# Side-chain swaps in a nanobody against a NIPSNAP domain-containing protein

The target is a NIPSNAP domain-containing protein from Actinomycetes.

Target sequence: MPRTTQLRTYTIREGLLDEWAGKWRDLVVPLRLELGFEIGGAWLDRERSQFIWLISYEGEDTFEEANERYWASPKREALGLDPAEYLVGRDVRVVDPVQ

Starting nanobody (VHH), numbered sequentially along the chain: EVQLLESGGGLVQPGGSLRLSCAASGFFMNNFEFSWVRQAPGKGPEWVSGIIGFNGLQYYAASVKGRFTISRDNSKNTLYLQMNSLRAEDTAVYYCARTGAGKKGKGFDPRGQGTLVTVSS

Folding the sequences together gives this model.
Amino acid sequence: MPRTTQLRTYTIREGLLDEWAGKWRDLVVPLRLELGFEIGGAWLDRERSQFIWLISYEGEDTFEEANERYWASPKREALGLDPAEYLVGRDVRVVDPVQ
Amino acid sequence: EVQLLESGGGLVQPGGSLRLSCAASGFFMNNFEFSWVRQAPGKGPEWVSGIIGFNGLQYYAASVKGRFTISRDNSKNTLYLQMNSLRAEDTAVYYCARTGAGKKGKGFDPRGQGTLVTVSS
């Protein structure tokens, strides 16, 4: 299937931006790597309390199917990480590289 | 032509060490995410370790954490896996792959023949 890249922008509850970034780095990233996702970058916009990151996937299946495996994974459940405790807004865009 | 070539496998005793190499040609490794994946006889592929392209952070499967170290030397365009305290269950063919860049499989598409590691007394 074609490579899919998502640009994700999360608006994080005031005061929790650094805590979210740490949990993302320590808990989300290793599981995403194990499931074959590529993480292209990650940034903080402190003025807007936003966490911005790029995630890509290319496999025999779609990004959507791989993402469903992530959410359905017992390892994801075991993380004990509920995004609703951190996120007050979420924007997800499919983006293409400039050639 | 884009190629990844694994080397450094061999026969070792339990408790021994090996260093695997993955030489890239036809492209530059820097800023890409790479993984080591292994396949033991009669089993499916198992992710072992990965390195993030943009920040260089290293991650490991629970079964190898503390024993294996992934690294990358961009000046040599080469990825490494240092394997210490080897155990019989580490016996497998080891492949390197750019993560999230395979058209077959689930995010891993090893392009080389792999390198065989056999841990036996």

All structures and effects on binding described here are computed, and none has been tested by experiment.

## CDR3 and CDR1

Trial 1, G107H in CDR3, gives a large predicted loss against the starting design. The glycine only grazes target G36, Y57, E58 and G59, and with histidine the binder can no longer be placed reliably. A residue with so little contact may matter because it is small, letting the loop lie close to the target.

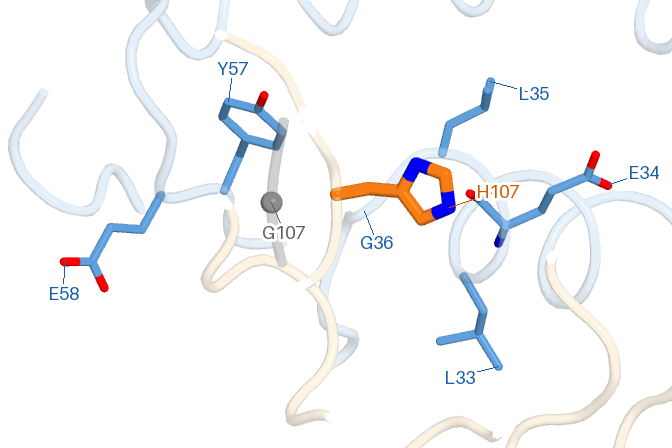
G107H near target L33 to G36, Y57 and E58, with the old residue in gray, the new side chain in orange and the target in blue. Dashes in these pictures mark polar contacts in a single prediction; the text counts only contacts that most of the models share.

Trial 2 makes the CDR1 swap E33Y, and a large predicted loss follows. Binder E33 rests against target L33 and E38 and hydrogen-bonds to the backbone of target I39. The variant has no dependable binding mode, possibly because a rigid aromatic ring cannot reproduce that polar contact in the space available.

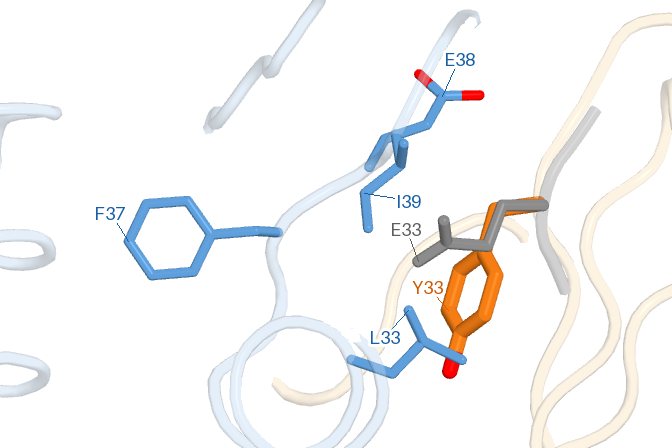
E33Y, overlaid on the earlier pose, with target L33, F37, E38 and I39.

In trial 3, G107K also brings a large predicted loss. A long, flexible, charged chain replaces the glycine beside target G36 and E58, and the modeled complex becomes uncertain. Lysine fares no better than histidine despite the nearby target glutamate, which suggests a limit set by space or backbone shape.

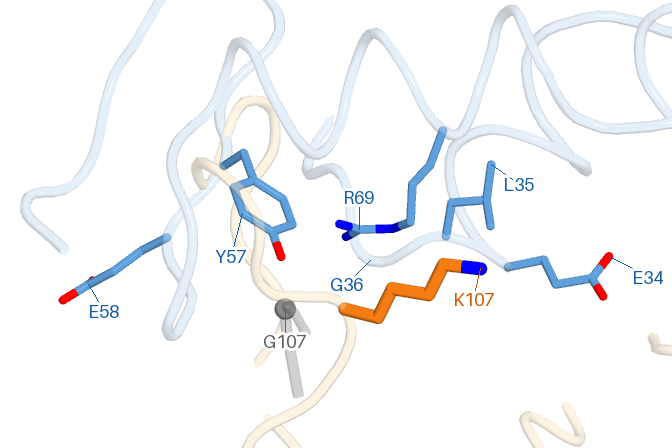
G107K, overlaid on the earlier pose, with target E34 to G36, Y57, E58 and R69.

Trial 4, E33N/A101M, comes out as a predicted loss. Binder N33 keeps the contact with target E38 and the hydrogen bond to the target I39 backbone, but no longer reaches target L33. In CDR3, A101 lightly touches target R3 and E58, whereas methionine finds no consistent partner. Binder R98 also loses its salt bridge to target E38, and binder K106 its contact with target R69. These changes suggest a shift in CDR3, although the trial cannot assign it to either swap.

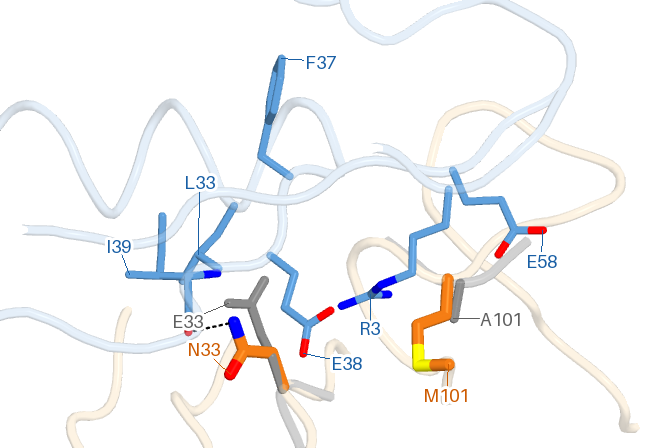
E33N/A101M with target R3, L33, E38, I39 and E58.

For trial 5, G102D in CDR3, the predicted loss is large. G102 sits at the edge of contact with target E58 and G59, and the aspartate variant has no well-defined position on the target. Repulsion from target E58 could contribute, as could the loss of glycine's backbone freedom.

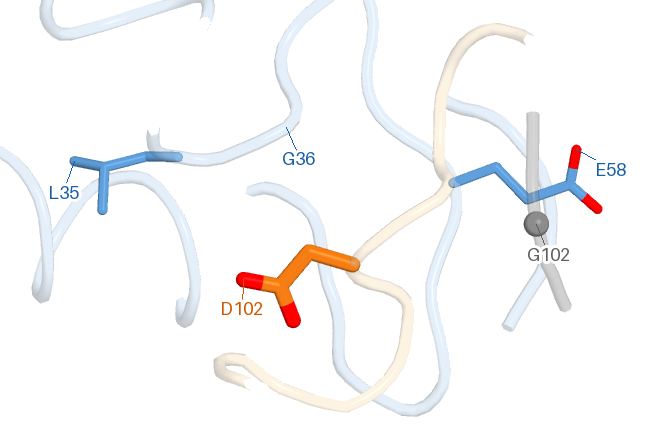
G102D, overlaid on the earlier pose, with target L35, G36 and E58.

## The CDR2 aromatics and the middle of CDR3

Trial 6 combines E33Y/F54L and shows a large predicted loss. In CDR2, F54 lies across the target strand from I39 to A42, where G40 and G41 offer a surface suited to a flat ring. The variant replaces both this ring and the glutamate that bonds to the target I39 backbone, and its placement is unreliable. Since E33Y is already costly alone, the effect of leucine remains unknown.

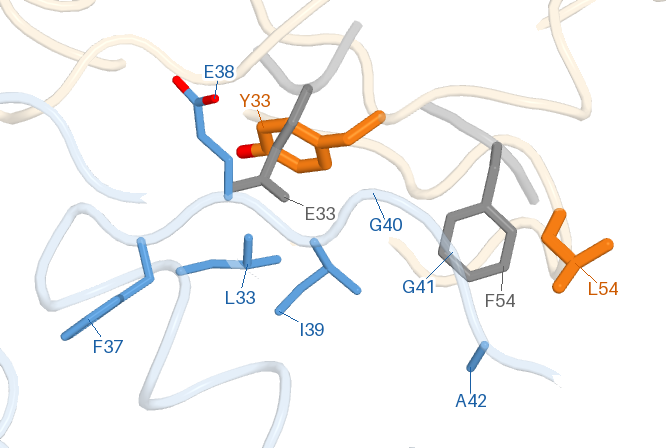
E33Y/F54L with target L33 and F37 to A42.

Trial 7, Y59I/G102H, likewise ends in a large predicted loss. Binder Y59 in CDR2 covers V29, P30 and L33 on a target helix and hydrogen-bonds to the backbone of target R25. Isoleucine has neither the ring nor the hydroxyl for this double role, while histidine adds bulk beside target E58 and G59. No trustworthy complex emerges, and either swap could be responsible.

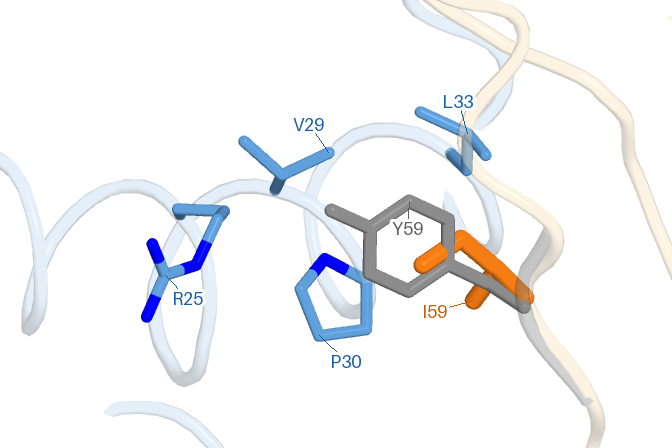
Y59I, overlaid on the earlier pose, with target R25, V29, P30 and L33.

Trial 8, K104S in CDR3, yields a predicted gain. Lysine and serine both make only glancing contact with target E60, but nearby binder K106 now forms a salt bridge with that glutamate. The benefit may therefore be indirect: removing one charge from a lysine-rich loop could let a neighbor settle against the acidic side chain. K104S is carried forward, and this variant replaces the starting design as the best design so far.

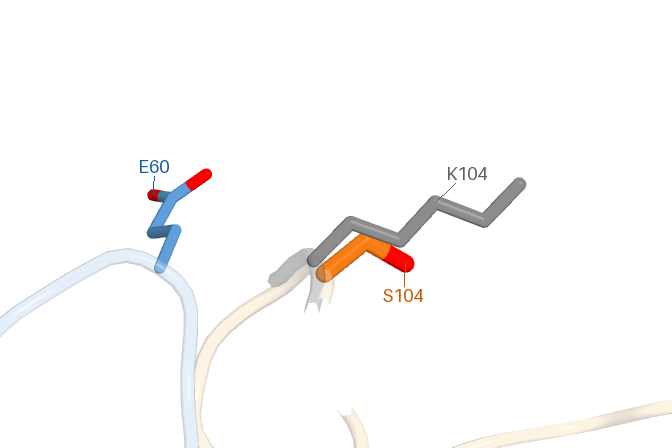
K104S with target E60.

Against that design, F54Y in trial 9 produces a large predicted loss. The swap adds only a hydroxyl to the ring covering target I39 to A42, yet the binder's orientation becomes uncertain. The site may lack room for the extra oxygen, or may bury it without a hydrogen-bond partner.

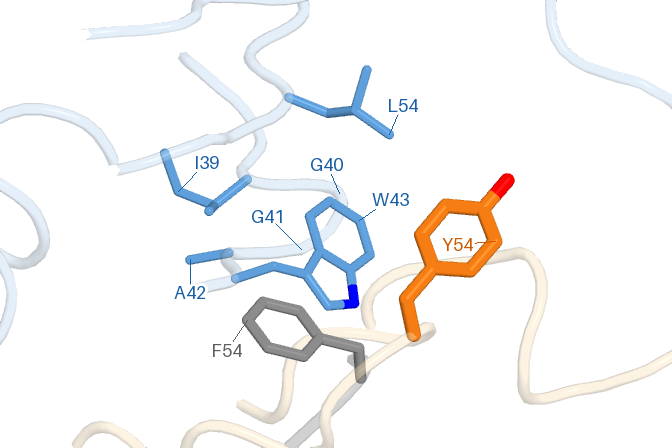
F54Y with target I39 to W43 and L54.

## Position 33 and the body of CDR3

Trial 10 tests E33L, with a large predicted loss. A leucine side chain cannot make the glutamate's hydrogen bond to the target I39 backbone, and the variant lacks a reliable fit. Together with the tyrosine result, this suggests that hydrophobic bulk is a poor substitute for a well-placed polar group, even next to target L33.

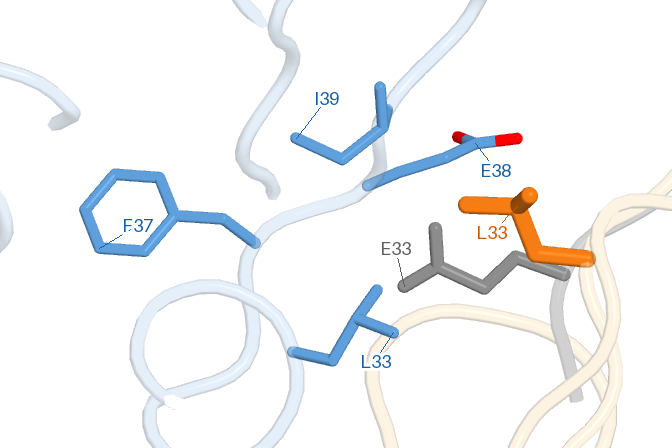
Binder swap E33L with target L33, F37, E38 and I39.

G102A, in trial 11, registers a large predicted loss. Alanine keeps the faint contacts with target E58 and G59 and also brushes target E60. The larger changes occur elsewhere in CDR3, where R98 loses its salt bridge to target E38, and K106 loses both its salt bridge to target E60 and its contact with target R69. That a methyl group does so much suggests the loop needs a conformation favored by glycine, which would also explain G102D without invoking charge.

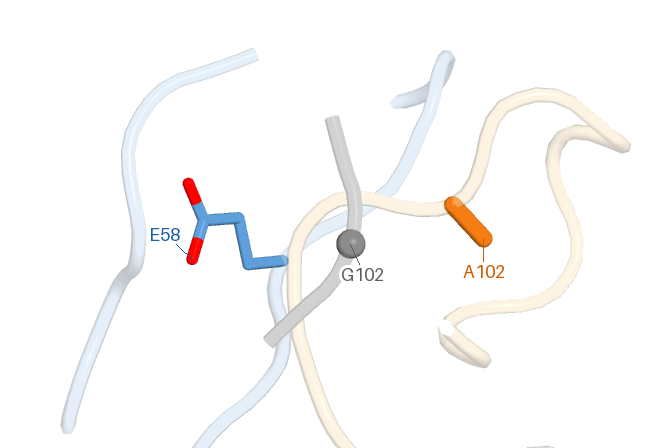
G102A with target E58.

Trial 12, L57G/G107L, leads to a large predicted loss. The first swap removes the CDR2 side chain that leans on target R25, and the second adds bulk near target G36 and E58. The resulting complex is too uncertain to interpret. Earlier results at binder position 107 make G107L a plausible cause, but the effect of L57G is not isolated.

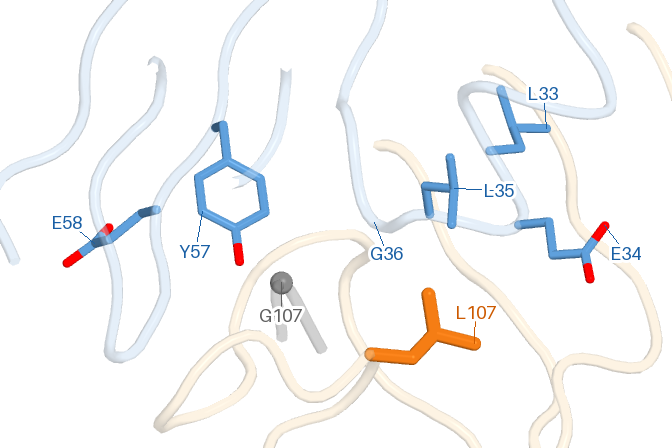
G107L, overlaid on the earlier pose, with target L33 to G36, Y57 and E58.

In trial 13, R98K at the start of CDR3 causes a large predicted loss. R98 forms a salt bridge with target E38 while lying close to the like-charged target R3. Lysine preserves the charge, but the binder no longer takes up a clear position. Arginine's reach and its broad, hydrogen-bonding guanidinium group probably matter beyond charge alone.

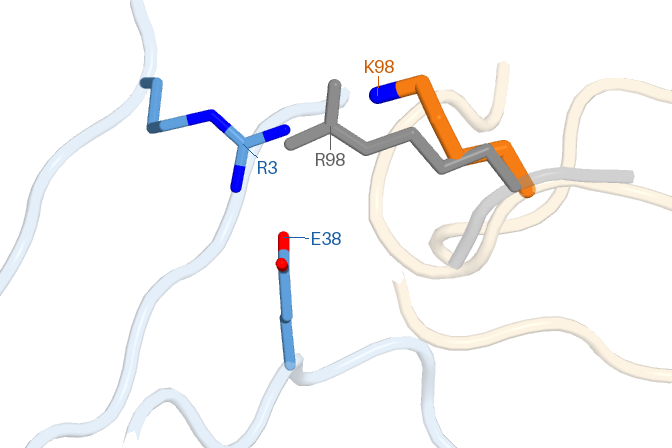
R98K with target R3 and E38.

Trial 14 changes the next residue, T99I, and the predicted loss is again large. T99 sits against target G36, and no credible arrangement is found with isoleucine. Both side chains are β-branched, so the likely cause is the added size or the missing hydroxyl.

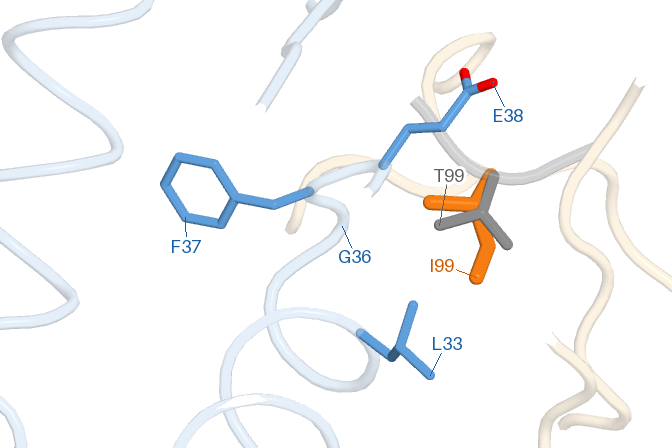
T99I with target L33, G36, F37 and E38.

## Around the target's acidic loop

Trial 15, E33N/K106R, gives a predicted gain. Like the lysine before it, binder R106 forms a salt bridge with target E60 and lies against target R69 despite their shared charge. It also pairs with target D61, plausibly because guanidinium can span neighboring carboxylates. Binder N33 keeps the contact with target E38 and the hydrogen bond to the target I39 backbone. It gives up target L33, which binder T99 now touches, and binder I52 loses contact with target I39.

Both swaps join K104S in the best design so far. Neither is tested alone, so the gain belongs to the pair. Asparagine is evidently acceptable in this setting, which hints that the loss in trial 4 arises from A101M or from the different background.

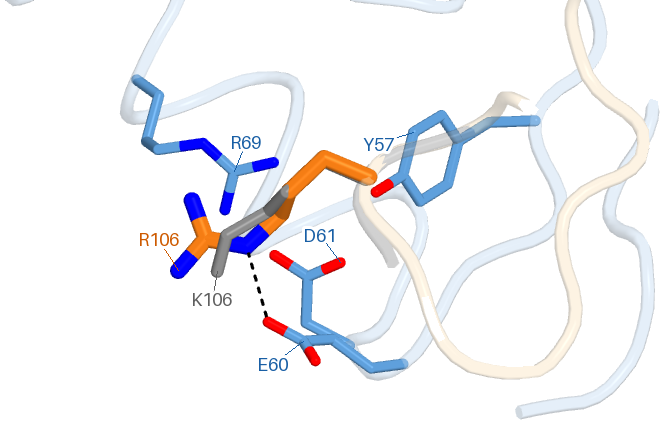
K106R with target Y57, E60, D61 and R69.

With R106Q, trial 16 shows a predicted loss relative to the updated design. Glutamine still rests against target R69 and removes the like-charge pairing there, but the salt bridges to target E60 and D61 disappear. Attraction to the acidic loop appears to outweigh any repulsion from target R69.

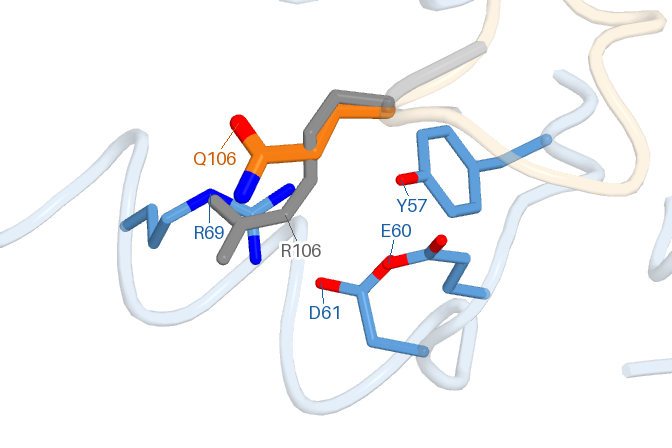
R106Q with target Y57, E60, D61 and R69.

Trial 17, G102E, results in a large predicted loss. In the best design so far, the G102 backbone hydrogen-bonds to the backbone of target E58 and G59, whereas glutamate makes no lasting contact with the target. Binder I52 regains target I39, but the salt bridges from binder R98 to target E38 and from binder R106 to target E60 are lost. The resemblance to G102A again points to a disturbed loop shape, perhaps compounded by charge repulsion.

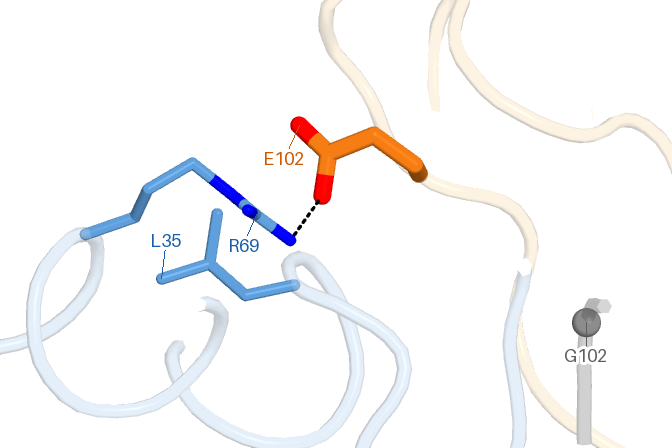
G102E, with the earlier binder overlaid on the new pose, near target L35 and R69.

## The whole interface

The best design overall is E33N/K104S/K106R, from trial 15. It shows a large predicted gain over the starting design, and its interface is modeled with confidence.

Final sequence: EVQLLESGGGLVQPGGSLRLSCAASGFFMNNFNFSWVRQAPGKGPEWVSGIIGFNGLQYYAASVKGRFTISRDNSKNTLYLQMNSLRAEDTAVYYCARTGAGKSGRGFDPRGQGTLVTVSS

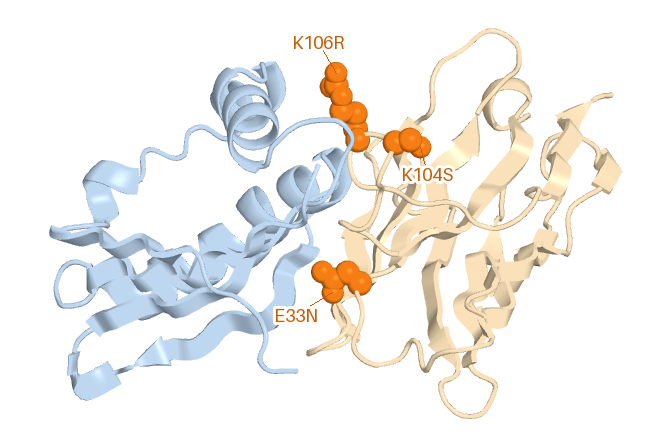
The final complex, with the target in pale blue, the binder in pale orange and the side chains of E33N/K104S/K106R as orange spheres.

The predictions favor a binder that covers the target helix from R25 to E34 with aromatic and aliphatic side chains. Framework W47 does this together with I52, L57, Y59 and F108, and Y59 adds a hydrogen bond to the target backbone. None of these is swapped alone, so their importance is inferred mainly from contacts. Along the target strand from E38 to A42, the favored binder residues are phenylalanine at 54, arginine at 98 to pair with target E38, and a polar residue such as asparagine at 33 to bond with the target I39 backbone.

At the acidic target loop from E58 to D61, the models favor close backbone contact and a well-placed positive charge. Binder G100, G102 and G105 hydrogen-bond to the target backbone, R106 engages target E60 and D61, and serine is preferred to lysine at binder position 104. Glycine at binder position 107 and threonine at 99 appear to suit the close approach to target G36.

The swaps to avoid in the binder, by these predictions, are added side chains at 102 or 107, tyrosine or leucine at 33, and removal of the charge at 106. Even the conservative swaps F54Y, R98K and T99I carry large predicted losses, so this surface appears to select for exact size and hydrogen-bonding geometry as well as general chemical type.